# Shaping a minibinder against ribonuclease VapC20

Let's begin with an arginine. It sits on a helix of our target, ribonuclease VapC20 from Planctomycetota, and offers a binder two things: a charged tip to pair with and a long hydrocarbon stem to lean against.

The target sequence: MKCVFADTSYYIALVNPDDCAHDKAARWLLGQTGRVKTTEYVLLEVGNSLSKVIDKPAFARLIDRIGTDPATEVIPASLDLFDAGCRLHRKRLDKDWSLTDCISFVVMRREGLKEALTADKHFEQAGFTKLL

The starting minibinder, 92 residues long: MLKEIIEEVFEELEELKKDFSEGKILYESFKEFYEEAKKDPELAYKEIKELKEELLEILDKEGLDVQFIWLAMLLRKAAFLFEEEKKKKKKK

That arginine is the target's R65. At the start, it formed a salt bridge with E12 on binder helix 1 and touched W70 and M73 on helix 4, while binder helix 3 covered the target's A26, R27 and L30. Every structure and binding outcome here came from a predictive model, and none was measured.

## Design 1

The mutations K52L, A72S, L74Q and E84T made a far poorer predicted binder than the start. The model could not place it reliably on the target. Previously, binder A72 had nestled against the target's L29 and L30, and binder E84 had paired with target R35. A polar serine and a lost charge might both have hurt, but we cannot separate their effects.

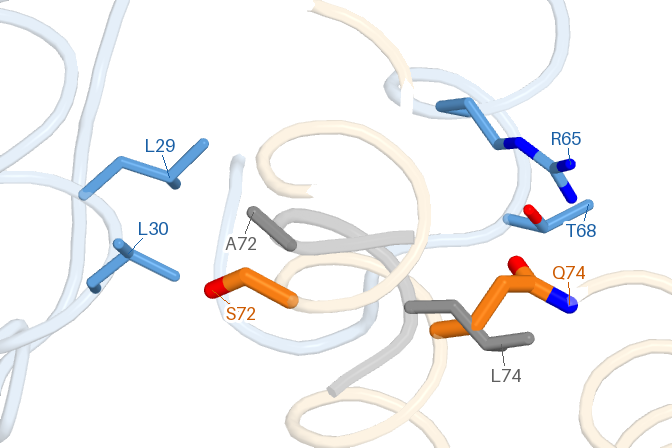
A72S and L74Q near target L29, L30 and R65, with old side chains in gray, new ones in orange and target residues in blue. Dashes in these pictures mark polar contacts in a single prediction; the text follows the consensus of the predictions, so the two can differ.

## Design 2

R76H, on helix 4, ranked better and became the current lead. The arginine had lain along the target's W28, L29 and T33, hydrogen-bonded to the backbone of Q32 and G34, and paired with D69. The shorter histidine kept only the L29 contact and the G34 bond. Elsewhere, binder E12 replaced D19 as the partner of target R61, and binder L56 reached target R27. The local losses don't explain the gain; perhaps the interface settled better as a whole.

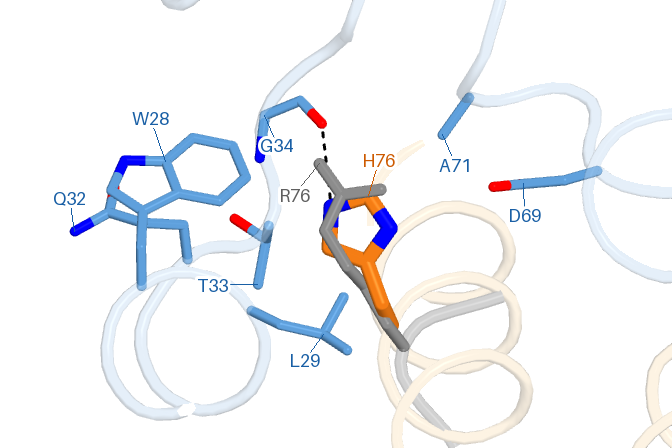
R76H beside target W28, L29, Q32, T33, G34 and D69.

## Design 3

Next came K52R, W70F, H76R and K77S, and predicted affinity rose. This became the current lead.

On helix 3, K52 had simply rested on target L30. Arginine, with its several hydrogen-bond donors, also engaged the backbone of target L29, L30 and Q32 at the end of a helix. On helix 4, the smaller F70 gave up target V15 but stayed against A58, R61 and L62. The restored R76 recovered its earlier network, and S77 hydrogen-bonded to target D69, where lysine had bonded to the T68 backbone. Binder E8 and Q67 also picked up target R65 and R61, respectively. The credit belongs to the combination.

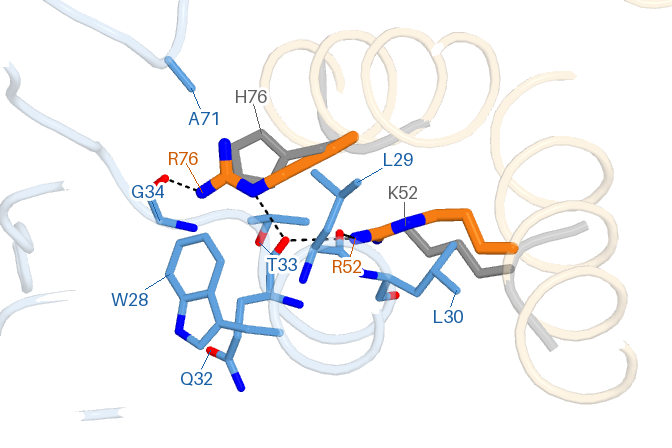
H76R and K52R around target W28, L29, L30, Q32, T33 and G34.

## Design 4

L56I ranked level with the current lead and was not kept. On helix 3, leucine had touched the target's R27 and L30, while isoleucine, which branches nearer the backbone, touched only L30. That R27 contact was apparently dispensable.

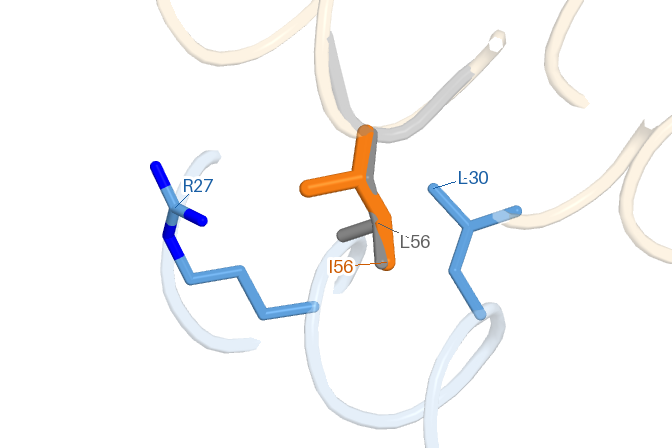
L56I next to target R27 and L30.

## Design 5

With R52M, predicted affinity held steady, so the current lead stayed. Methionine still lay against target L30 but made none of arginine's backbone hydrogen bonds, and binder R76 lost its salt bridge to target D69. Notice how little that mattered. A long, flexible chain over L30 may be enough at position 52.

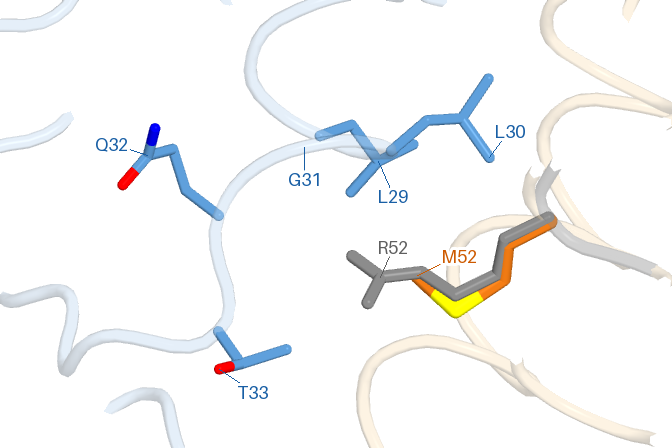
R52M beside the target stretch from L29 to T33.

## Design 6

R52L, L55W, V66M and I69Y together underperformed heavily in silico. Binder Y69 added a hydrogen bond to target H22, and M66 moved from target V15 to A58. On helix 3, however, L52 lacked arginine's hydrogen bonds, W55 lost the hold on target L30, and L59 left target A26 and R27. The bulky tryptophan may have disturbed how that helix sat.

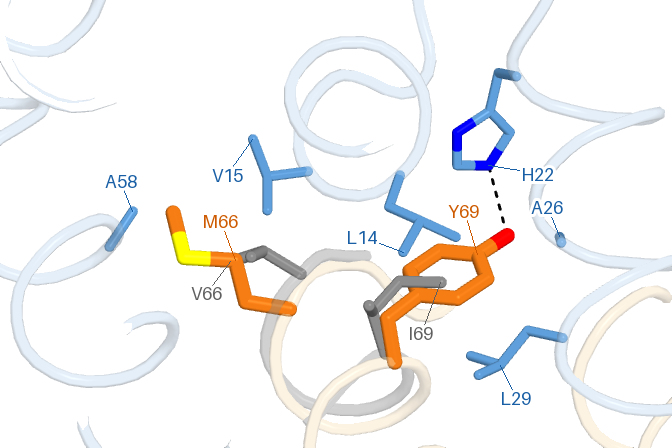
I69Y and V66M among target L14, V15, H22, A26 and A58.

## Design 7

Predicted affinity fell sharply with L55F, F70W, F80D and E83T. No dependable binding arrangement emerged. Tryptophan had been accommodated at binder position 70 in earlier designs, so F80D seems a likelier suspect: it put a negative charge where a ring had covered the target's R35, P70 and A71. The changes to binder L55 and E83, which had met target L30 and T33, could also have contributed.

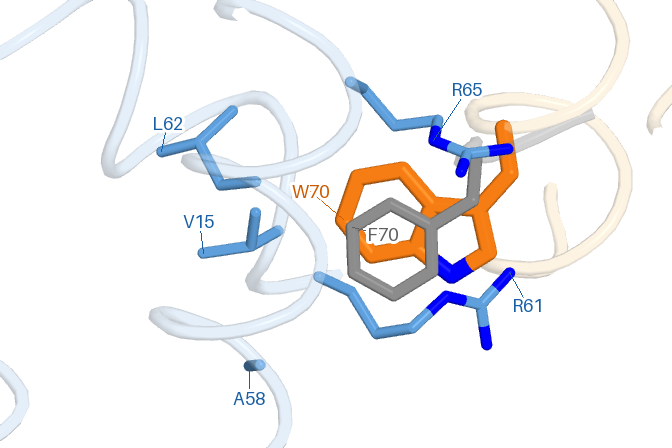
F70W beside target V15, A58, R61, L62 and R65.

## Design 8

L59I, M73W, S77N and E83L ranked far worse. Yet binder W73 added target Y11, L14 and I66 to methionine's contacts and hydrogen-bonded to D69, while N77 gained a bond to target R65. Meanwhile, I59 left target A26 and R27, L83 lost the bond to target T33, and binder E12 parted from R65. Possibly the large ring made room for itself at the expense of the surrounding fit.

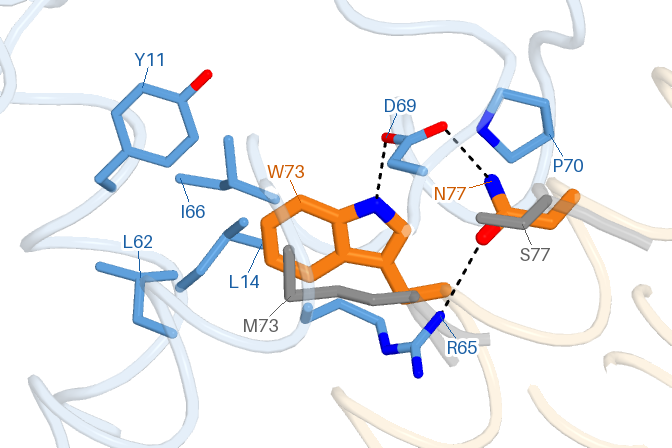
M73W and S77N near target Y11, L14, L62, R65, I66 and D69.

## Design 9

Combining V66L, Q67A, A72Q and M73Q, all on helix 4, gave a much poorer predicted binder. Its position on the target was uncertain. Binder A72 and M73 had covered the target's L29, L30 and L62, and burying polar amides against leucines is usually costly. That is a plausible cause, though alanine also removed the side chain that had hydrogen-bonded to target R61.

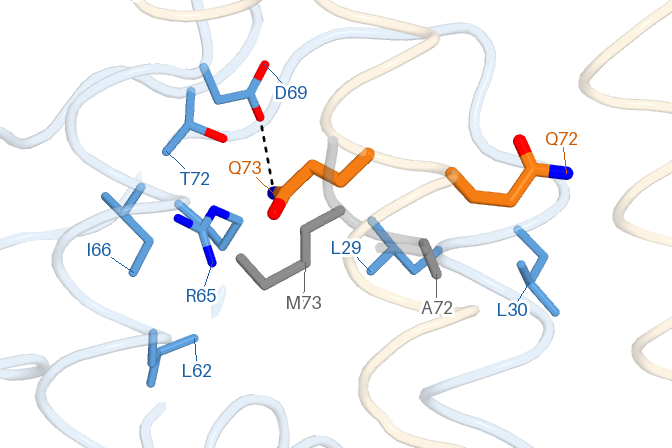
M73Q and A72Q facing target L29, L30, L62 and R65.

## Design 10

E12Q, R52H, Q67W and A72V sent predicted affinity steeply down. Again the model found no convincing complex. The mutations removed the binder charge that had paired with target R61 and R65, replaced the glutamine bonded to R61, and altered positions 52 and 72 beside target L30. Valine may have crowded the spot that alanine had filled.

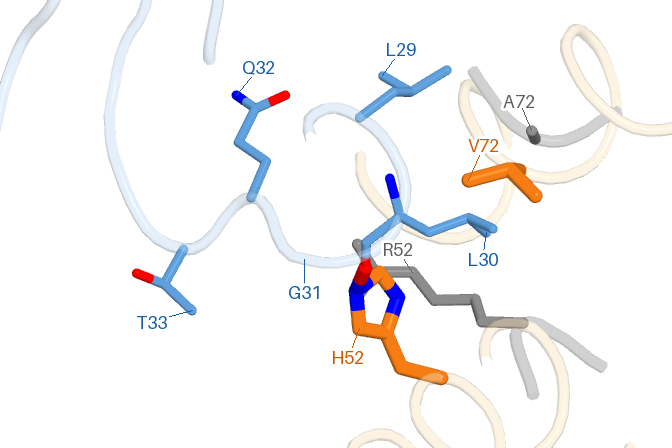
R52H and A72V near target L29, L30 and Q32.

## Design 11

The design with R52I, L55V, L59G and L74I ranked far below the current lead. Binder I52 still touched target L30, and I74 still touched target R65. But V55 and G59 made no lasting contact, where leucines had covered target L30, A26 and R27. Shortening them probably stripped helix 3 of useful nonpolar surface, and glycine also tends to weaken helices.

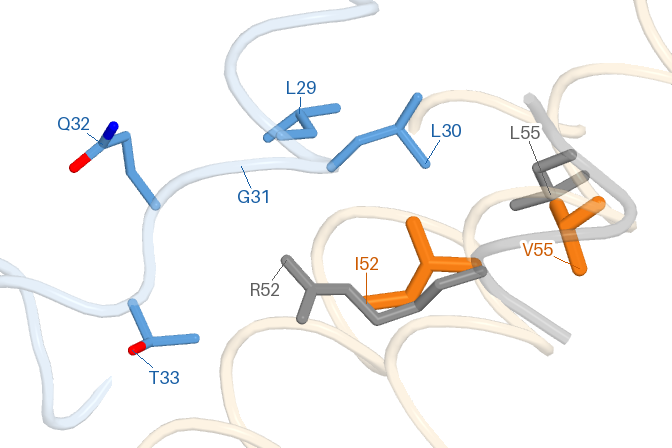
R52I and L55V beside target L29, L30 and G31.

## Design 12

E12D, L55Y, V66W and L74Q underperformed in silico. The shorter binder D12 kept target R65 but missed R61. Binder Y55 stayed on target L30, Q74 only grazed target R65, and W66 left target V15 for P17, P57 and A58. Binder E8 lost its salt bridge, and L59 again came away from target A26 and R27. The tryptophan's new contacts apparently did not make up for those losses.

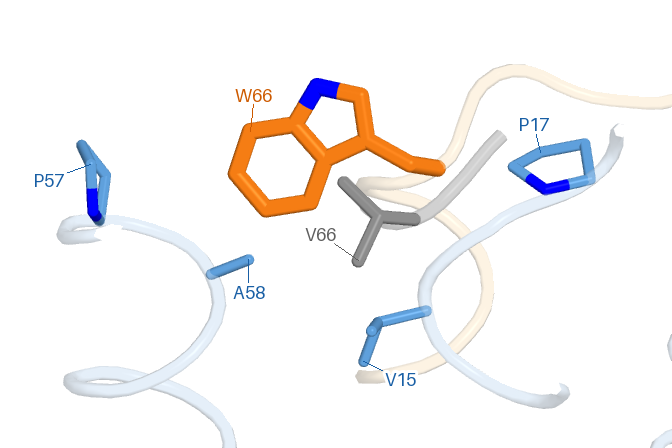
V66W among target V15, P17, P57 and A58.

## Design 13

R52H on its own was a poorer predicted binder. Histidine touched target L30 without arginine's backbone hydrogen bonds, and the binder's L56 and R76 let go of target R27 and D69. Each of these losses had been tolerated in design 4 or 5, so none alone explains the drop. A short, rigid, polar ring may simply cover L30 less well than arginine or methionine.

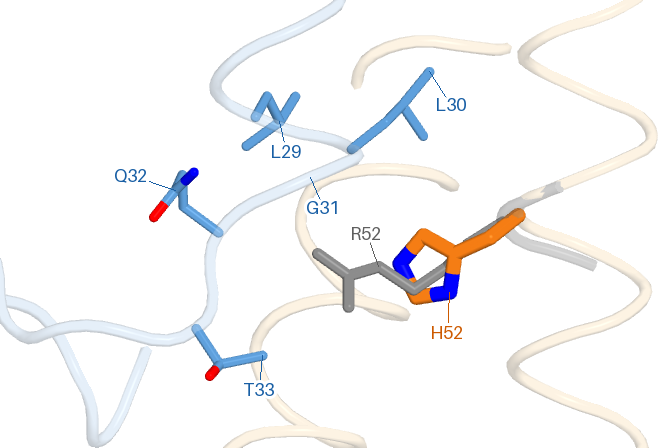
R52H alongside target L29, L30, G31, Q32 and T33.

## Design 14

With E12A, R52P, Q67Y and L74I, the design ranked much worse. It could not be positioned with any certainty. Proline lacks the backbone hydrogen that a helix needs and may have distorted helix 3 beside target L30. The binder also gave up E12 and Q67, its polar partners for target R61, so the blame may be shared.

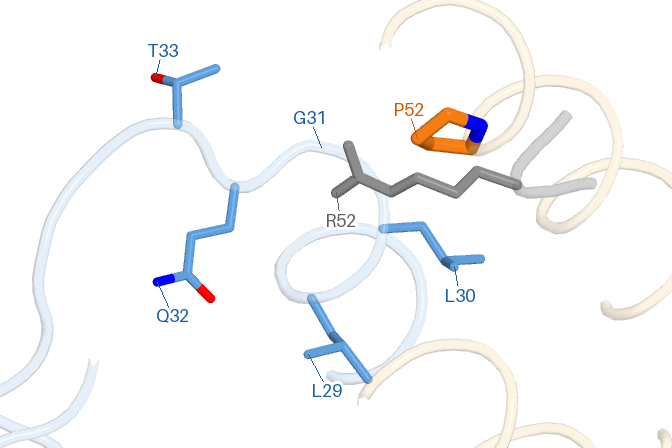
R52P near target L29, L30 and Q32.

## Design 15

E84M left predicted affinity essentially unchanged and was not carried forward. This helix 4 position traded a salt bridge with target R35 for a nonpolar contact with target M1, which binder F80 now touched too. Either chemistry seemed acceptable at this edge of the site.

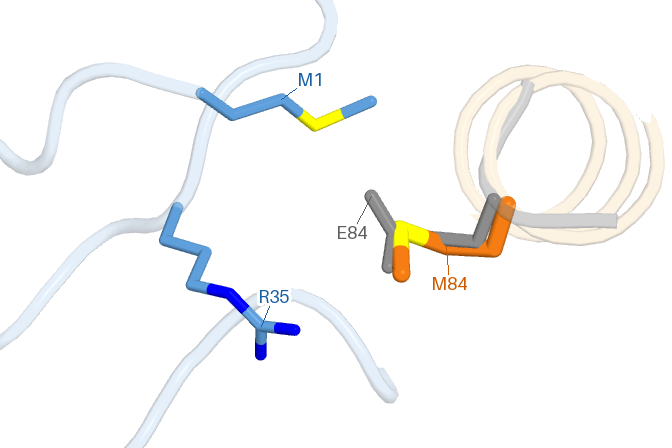
E84M beside target M1 and R35.

## Design 16

L56E, L64R, I69F and F70L produced a large fall in predicted affinity. Binder E56 and the loop residue R64 formed new salt bridges with target R27 and D23, and F69 extended to target A26. However, L70 lost the ring's contacts with target A58 and L62, and binder Q67 released target R61. Exposed salt bridges often contribute little, and these may not have offset the thinner packing.

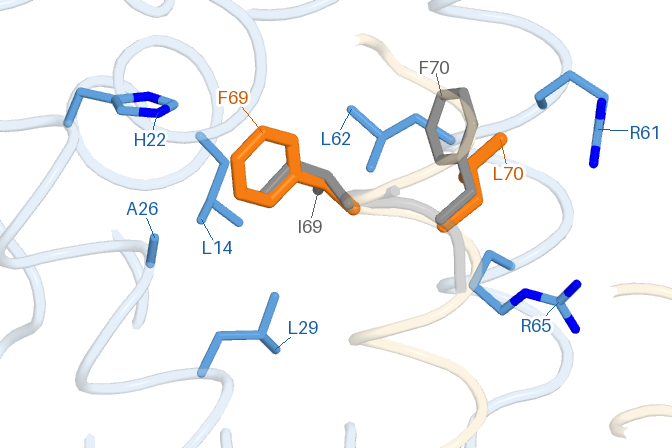
F70L and I69F among target L14, H22, A26, R61, L62 and R65.

## What this target wants

The best overall was design 3, which ranked far better than the start and had a confidently predicted interface. It differed from the start by K52R, W70F and K77S, with position 76 back to arginine.

Its sequence: MLKEIIEEVFEELEELKKDFSEGKILYESFKEFYEEAKKDPELAYKEIKELREELLEILDKEGLDVQFIFLAMLLRSAAFLFEEEKKKKKKK

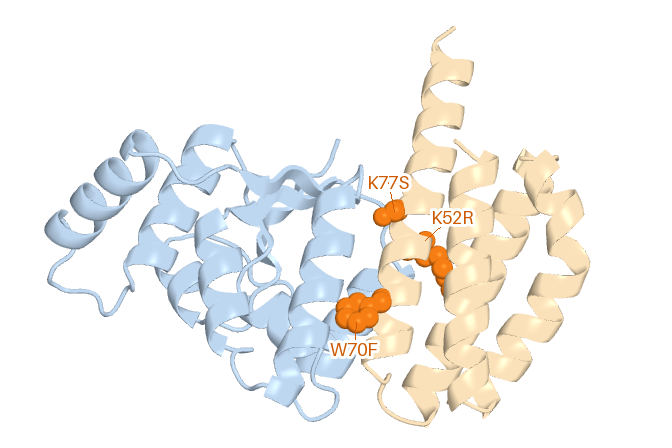
The final complex, with the target in pale blue, the binder in pale orange and side chains that differ from the start as orange spheres.

The predictions favor a close nonpolar fit. On binder helix 3, that means leucines at 55 and 59 over target L30, A26 and R27, and a long, flexible arginine or methionine at 52. On helix 4, it means V66 and I69 against target V15 and L14, a phenyl ring at 70 against A58 and L62, a small A72 and a pliable M73 against L29, and F80 over P70.

Around that core, they favor binder E8, E12 and Q67 facing the target's R61 and R65, with R76 along the Q32 to G34 backbone and S77 beside D69. Position 76 could also take histidine in an earlier design, 56 accepted isoleucine, and 84 accepted methionine.

They argue against histidine at 52 and, more tentatively because those mutations came in groups, against polar or oversized residues in the core, shortened leucines on helix 3, and helix-breaking proline or glycine. Above all, they favor preserving the fit of the whole interface over adding contacts at one spot.